# Binder substitutions against a bacterial UPF0033 domain-containing protein

The target is a UPF0033 domain-containing protein from bacteria.

Target sequence: MAEIVDARGLSCPEPVLLTLETIKKLGKGEIEILVDTDTSRENVSRAAQSMGWQIVEVQQEEAWYRVKISKD

Starting binder: SMEEMVAILQDALQAVSENMIRAGATPPEFRRFKAGAIAAVRGYLERQVDDEDDFQRFMSQVKDLLSRFEALVEALN

Folding the sequences together gives this model.
Amino acid sequence: MAEIVDARGLSCPEPVLLTLETIKKLGKGEIEILVDTDTSRENVSRAAQSMGWQIVEVQQEEAWYRVKISKD
Amino acid sequence: SMEEMVAILQDALQAVSENMIRAGATPPEFRRFKAGAIAAVRGYLERQVDDEDDFQRFMSQVKDLLSRFEALVEALN
Repeated sequence: MAEIVDARGLSCPEPVLLTLETIKKLGKGEIEILVDTDTSRENVSRAAQSMGWQIVEVQQEEAWYRVKISKD
Repeated sequence: SMEEMVAILQDALQAVSENMIRAGATPPEFRRFKAGAIAAVRGYLERQVDDEDDFQRFMSQVKDLLSRFEALVEALN
């Protein structure tokens, strides 16, 4: 079961901070991060990749993005 | 490492700062962003860093980055 991080409505750097905190907490597994802007999507994705997590899927919803990341 | 995480934060803050400049952000708008970002980073580092010297060093790195962009915004306006 993936951990969900809802960062919608938050401004930089909060989405990245929440992502990093969750990555540190879990160490490995699956996380879904919800963000409102393309900039947040890009920043969260780069942050995850820098921590060795892979981007599994990016889905654009009507007004927000769902970014799924994983690390074995 | 905390160095690695702070570098990631700086990368994110740099990307947003560049976008704000491209969008024509005014000095007051950038200052508002800077203040909010510093407050958020301070809270994060307070939870993650026990060593006072490391805390101050990381805070200075973030503040210096944002100040450099603030100066650029002021020069463009």

All structures and binding outcomes here are computed predictions, not measurements.

## Trial 1

The starting binder is the first reference, and its Asp11, in helix 1, forms a salt bridge with target Arg46. Does Asp11Glu improve predicted binding?

Result: No; predicted binding is about the same, and the reference stays. Glu11 only grazes target Arg46 and Ser50, so a nearby negative charge may suffice without a close salt bridge.

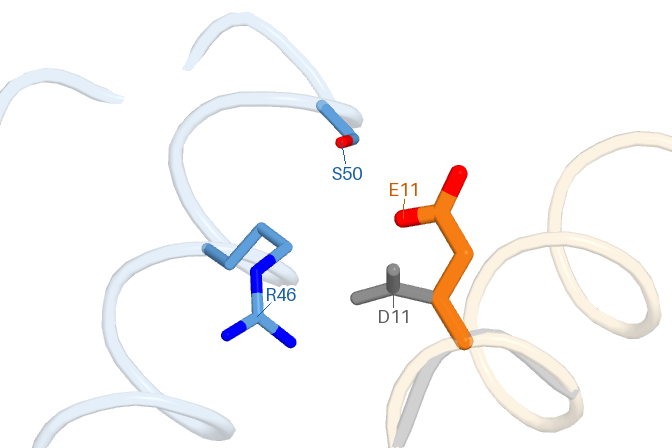
Asp11Glu beside target Arg46 and Ser50, with the old side chain gray, the new one orange and target residues blue. These views use one predicted model apiece and draw its polar contacts as dashes; the discussion ignores those that don't recur across predictions.

## Trial 2

Asp11Tyr replaces the same partner of target Arg46 with an aromatic residue. Does it reduce predicted affinity?

Result: Yes, predicted affinity falls. Tyr11 rests against target Arg46, but a neutral ring probably cannot replace the attraction between opposite charges.

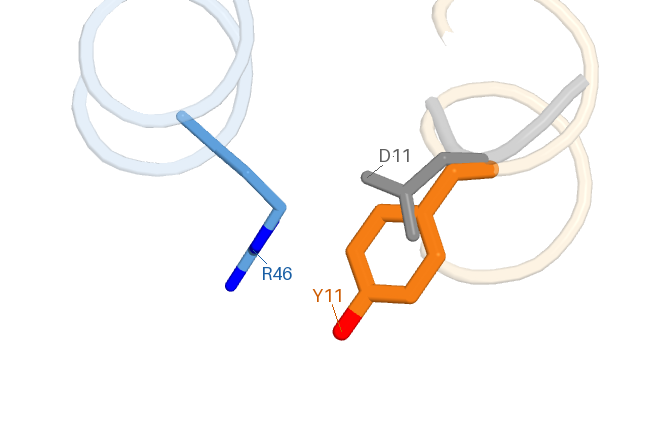
Asp11Tyr beside target Arg46.

## Trial 3

Binder Ile8, in helix 1, nestles among target Leu20, Ala47, Ser50 and Met51. What is the call on Ile8Tyr: keep, cut or indifferent?

Result: Cut; predicted binding worsens greatly. The variant cannot be placed reliably on the target. Tyrosine may be too bulky for this mostly nonpolar patch.

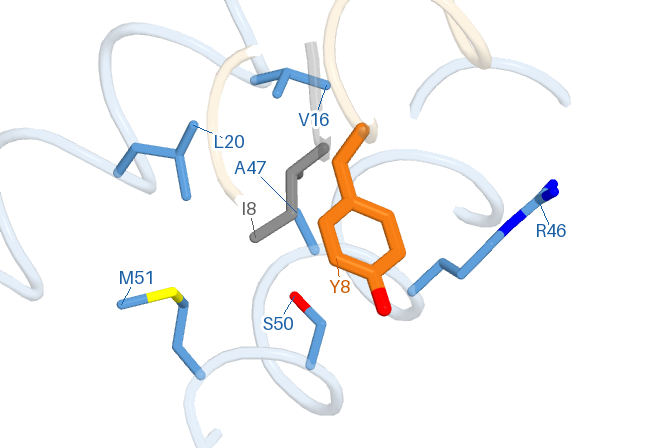
Ile8Tyr with target Leu20, Ala47, Ser50, Met51 and their neighbors.

## Trial 4

Binder Ile8 occupies that patch, while Ala40, in helix 2, meets target Pro13 and Glu14. Does Ile8His + Ala40His improve modelled binding?

Result: No, it is a large predicted regression, with no dependable bound arrangement. Either polar ring could disrupt close packing, but their effects cannot be separated.

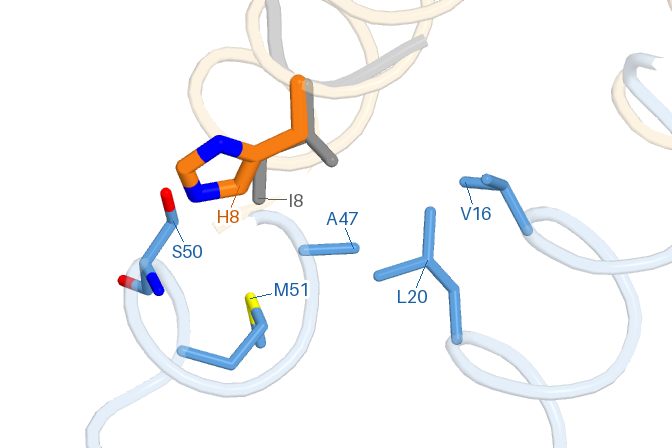
Ile8His, overlaid on the reference pose, with target Val16, Leu20, Ala47, Ser50 and Met51.

## Trial 5

Ile8Gln + Ala37Thr changes the same isoleucine and a helix 2 alanine that only brushes target Pro13. Does the pair reduce predicted affinity?

Result: Yes, predicted affinity drops sharply. Gln8 touches target Leu20 and hydrogen-bonds to Ser50, but no longer packs against Ala47 or Met51. Thr37 meets target Pro13, and binder Asp11 loses its salt bridge. Poorer nonpolar packing at position 8 is a plausible cause, though neither substitution is tested alone.

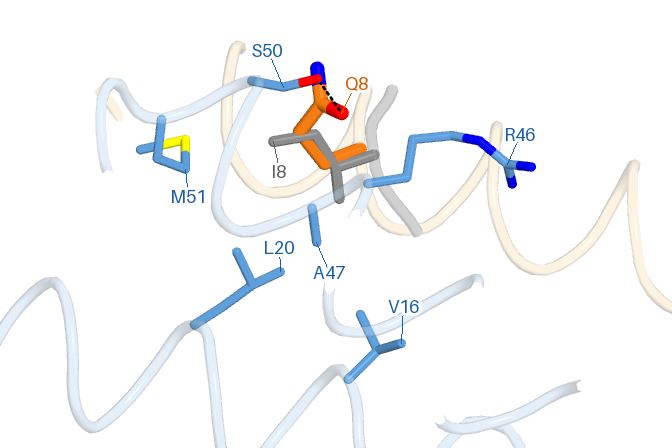
Ile8Gln with target Val16, Leu20, Arg46, Ala47, Ser50 and Met51.

## Trial 6

Binder Glu4, early in helix 1, has no lasting contact with the target. Is Glu4Leu one to keep, one to cut, or indifferent?

Result: Keep; predicted binding improves, and this variant becomes the reference. Leu4 lies against target Met51, probably extending the hydrophobic surface buried around binder Ile8.

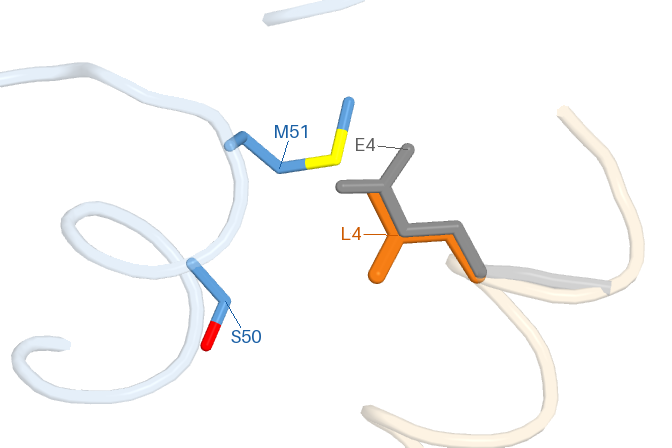
Glu4Leu beside target Ser50 and Met51.

## Trial 7

In binder helix 2, Ala37 skims target Cys12 and Pro13, while Tyr44 lies across target Leu17 and Glu21. Does Ala37Met + Tyr44Met improve predicted binding?

Result: No, predicted binding is far worse, and the binder's placement is uncertain. Crowding at position 37, loss of the broad ring at 44, or both could be responsible.

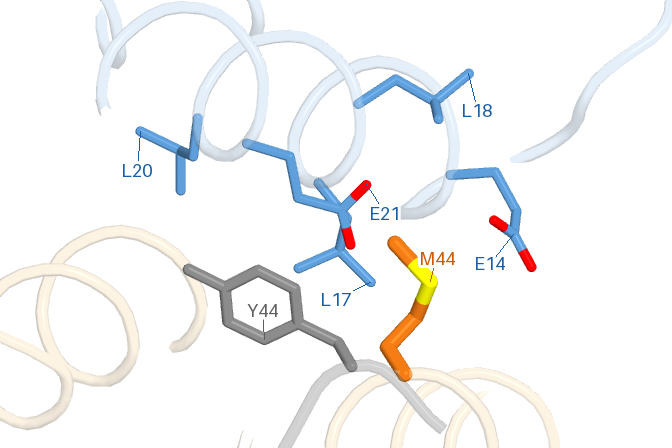
Tyr44Met with target Leu17, Glu21 and surrounding residues.

## Trial 8

Asp11Gly removes the binder side chain that pairs with target Arg46. Does it reduce expected affinity?

Result: Yes, expected affinity falls steeply. Gly11 makes no persistent target contact. Besides giving up the charge, glycine probably destabilizes helix 1 through its backbone flexibility.

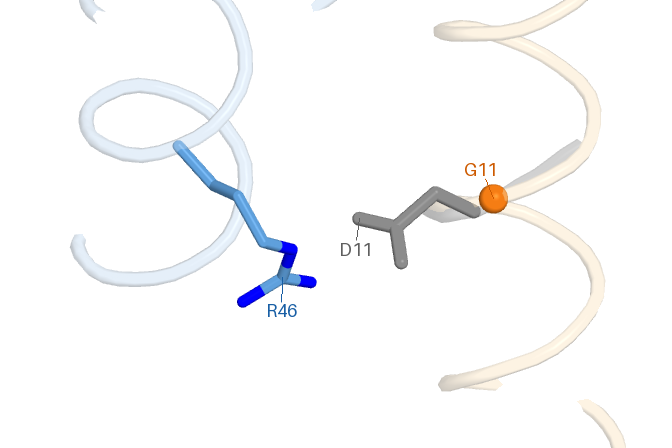
Asp11Gly opposite target Arg46.

## Trial 9

Binder Phe33, in helix 2, leans on Cys12 in a target loop. What is the call on Phe33Asp: keep, cut or indifferent?

Result: Cut; modelled binding worsens. Asp33 does not engage the target, and binder Leu9 trades its contact with target Leu20 for one with Pro13. A short, charged side chain seems unable to cover the loop as the ring does.

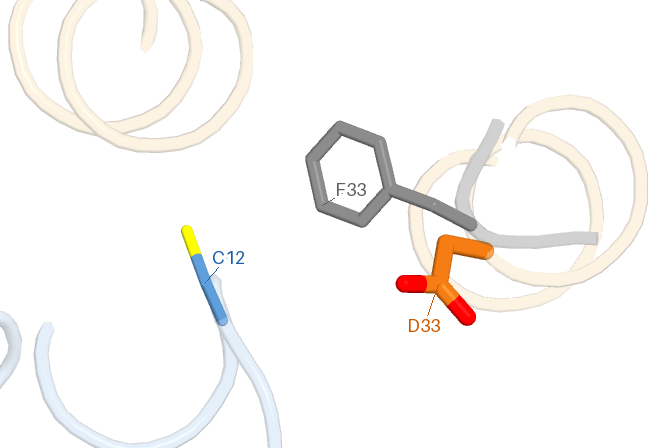
Phe33Asp near target Cys12.

## Trial 10

Two binder residues in helix 2 make only glancing contacts: Ala37 with target Cys12 and Pro13, and Val41 with target Pro13 and Leu17. Does Ala37Ser + Val41Leu improve computed binding?

Result: No, it is a predicted regression. Ser37 settles against target Pro13, while Leu41 scarcely reaches target Leu17. These contacts do not explain the decline.

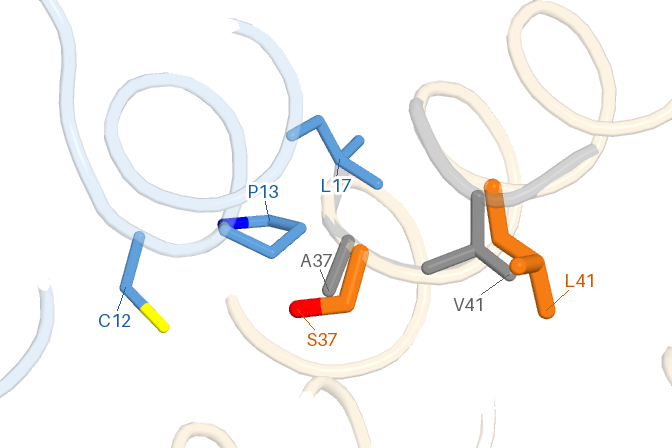
Ala37Ser + Val41Leu with target Cys12, Pro13 and Leu17.

## Trial 11

Binder Val16, in helix 1, contacts target Cys12. Does Val16Leu reduce predicted affinity?

Result: Yes, the predicted loss is large. Leu16 reaches both target Cys12 and Pro13, but binder Leu9, Ala12 and Phe33 lose their respective contacts with target Leu20, Asn43 and Cys12. Leucine branches farther from the backbone than valine, which may push neighboring surfaces apart.

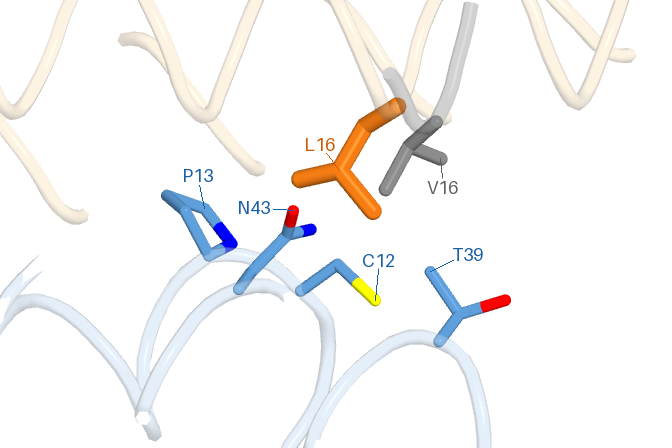
Val16Leu with target Cys12, Pro13, Thr39 and Asn43.

## Trial 12

Binder Leu13, in helix 1, covers target Cys12 and Pro13, while binder Ala40 meets target Pro13 and Glu14. Is Leu13Tyr + Ala40Tyr one to keep, one to cut, or indifferent?

Result: Cut; predicted binding is much weaker, and no reliable pose emerges. There may be too little room around target Pro13 for one or both rings.

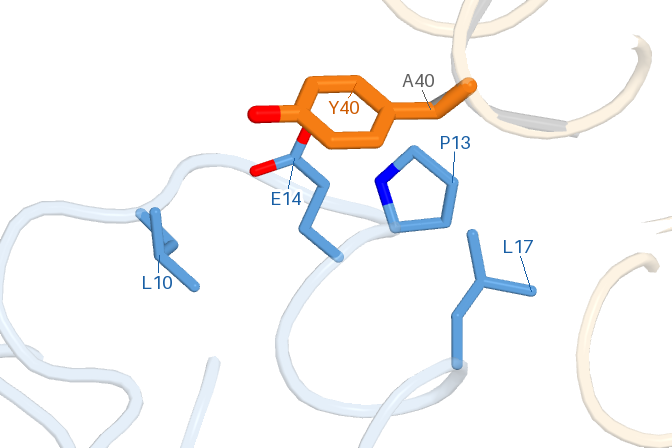
Ala40Tyr, overlaid on the reference pose, with target Leu10, Pro13, Glu14 and Leu17.

## Trial 13

Binder Ala12, in helix 1, sits against target Asn43. Does Ala12Val improve modelled binding?

Result: No, modelled binding regresses. Val12 touches target Val16 as well as Asn43, but binder Leu9 shifts from target Leu20 to Pro13. The extra bulk may alter how the helix is seated.

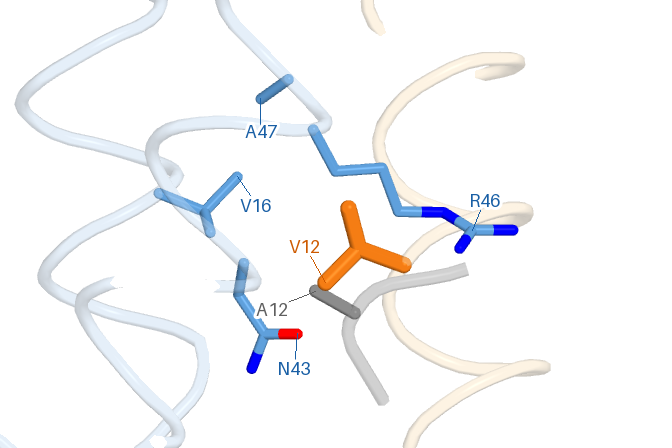
Ala12Val with target Val16, Asn43, Arg46 and Ala47.

## Trial 14

In binder helix 1, Leu9 contacts target Leu17 and Leu20, and Val16 contacts target Cys12. Does Leu9Ile + Val16Glu reduce predicted affinity?

Result: No, it raises predicted affinity, and both substitutions join Leu4 in the reference. Binder Ile9 and Glu16 keep the same partners, so the contacts do not explain the gain. Isoleucine might fit the target leucines better, or flexible glutamate might reach solvent, but neither can be credited alone.

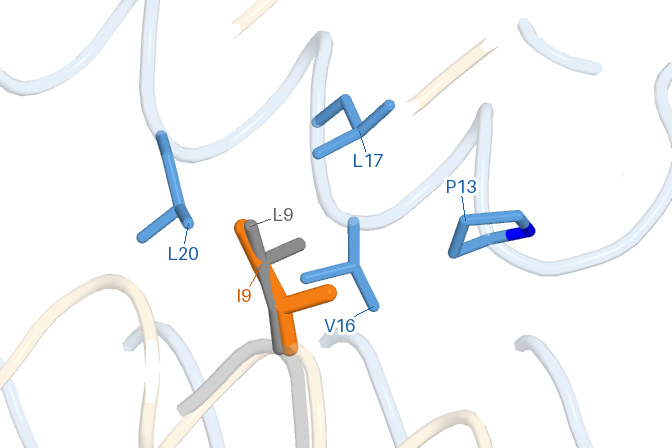
Leu9Ile with target Pro13, Val16, Leu17 and Leu20.

## Trial 15

Binder Arg47, in helix 2, forms a salt bridge with target Glu21. What is the call on Arg47Ile: keep, cut or indifferent?

Result: Indifferent; predicted binding is essentially flat, and the reference retains Arg47. Ile47 has no stable target contact, suggesting that the bridge contributes little, as is common when water competes for the charges.

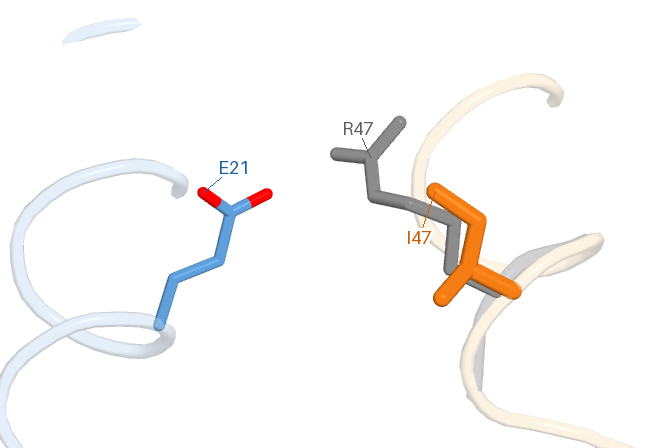
Arg47Ile opposite target Glu21.

## Trial 16

Binder Met5, in helix 1, lies along target Lys24, and binder Phe33 touches target Cys12. Does Met5Glu + Phe33Tyr improve predicted binding?

Result: Yes, it is a predicted improvement, and both substitutions enter the reference. Glu5 keeps the contact with target Lys24 and adds a salt bridge to it. Tyr33 stays on target Cys12, and binder Glu16 now also reaches target Thr39. The new charge pair plausibly helps, though its effect is not isolated from that of Tyr33.

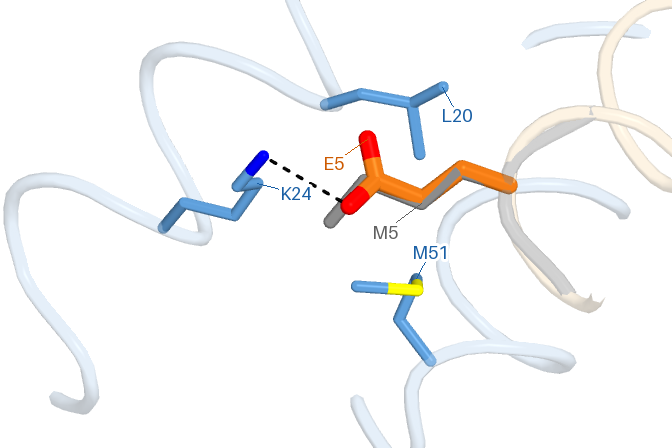
Met5Glu with target Leu20, Lys24 and Met51.

## What this target wants from a binder

The best design carries Glu4Leu + Met5Glu + Leu9Ile + Val16Glu + Phe33Tyr and is predicted to bind far better than the start.

Final binder: SMELEVAIIQDALQAESENMIRAGATPPEFRRYKAGAIAAVRGYLERQVDDEDDFQRFMSQVKDLLSRFEALVEALN

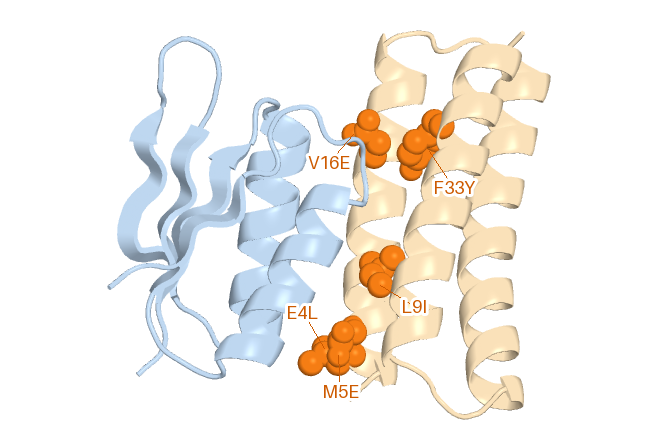
The final complex, with the target pale blue, the binder pale orange and side chains that differ from the start as orange spheres.

The predictions favor aliphatic side chains at binder positions 4, 8 and 9, covering target Leu17, Leu20, Ala47 and Met51. Ile8 appears central, since every variant with an aromatic or polar replacement fares far worse. Binder Tyr44 borders this patch, though it is never changed alone.

Near target Cys12 and Pro13, the favored design has an aromatic ring at binder position 33 and retains Leu13, Ala37 and Ala40, although those three are tested only in paired substitutions. Added bulk is best avoided here and at binder Ala12, because a new contact can cost existing ones. At binder position 16, leucine does poorly, while glutamate is favored together with Ile9.

Among charges, the predictions favor an acidic residue at binder position 11, facing target Arg46, over tyrosine or glycine. They also favor binder Glu5 facing target Lys24, at least alongside binder Tyr33, whereas the salt bridge to target Glu21 appears dispensable.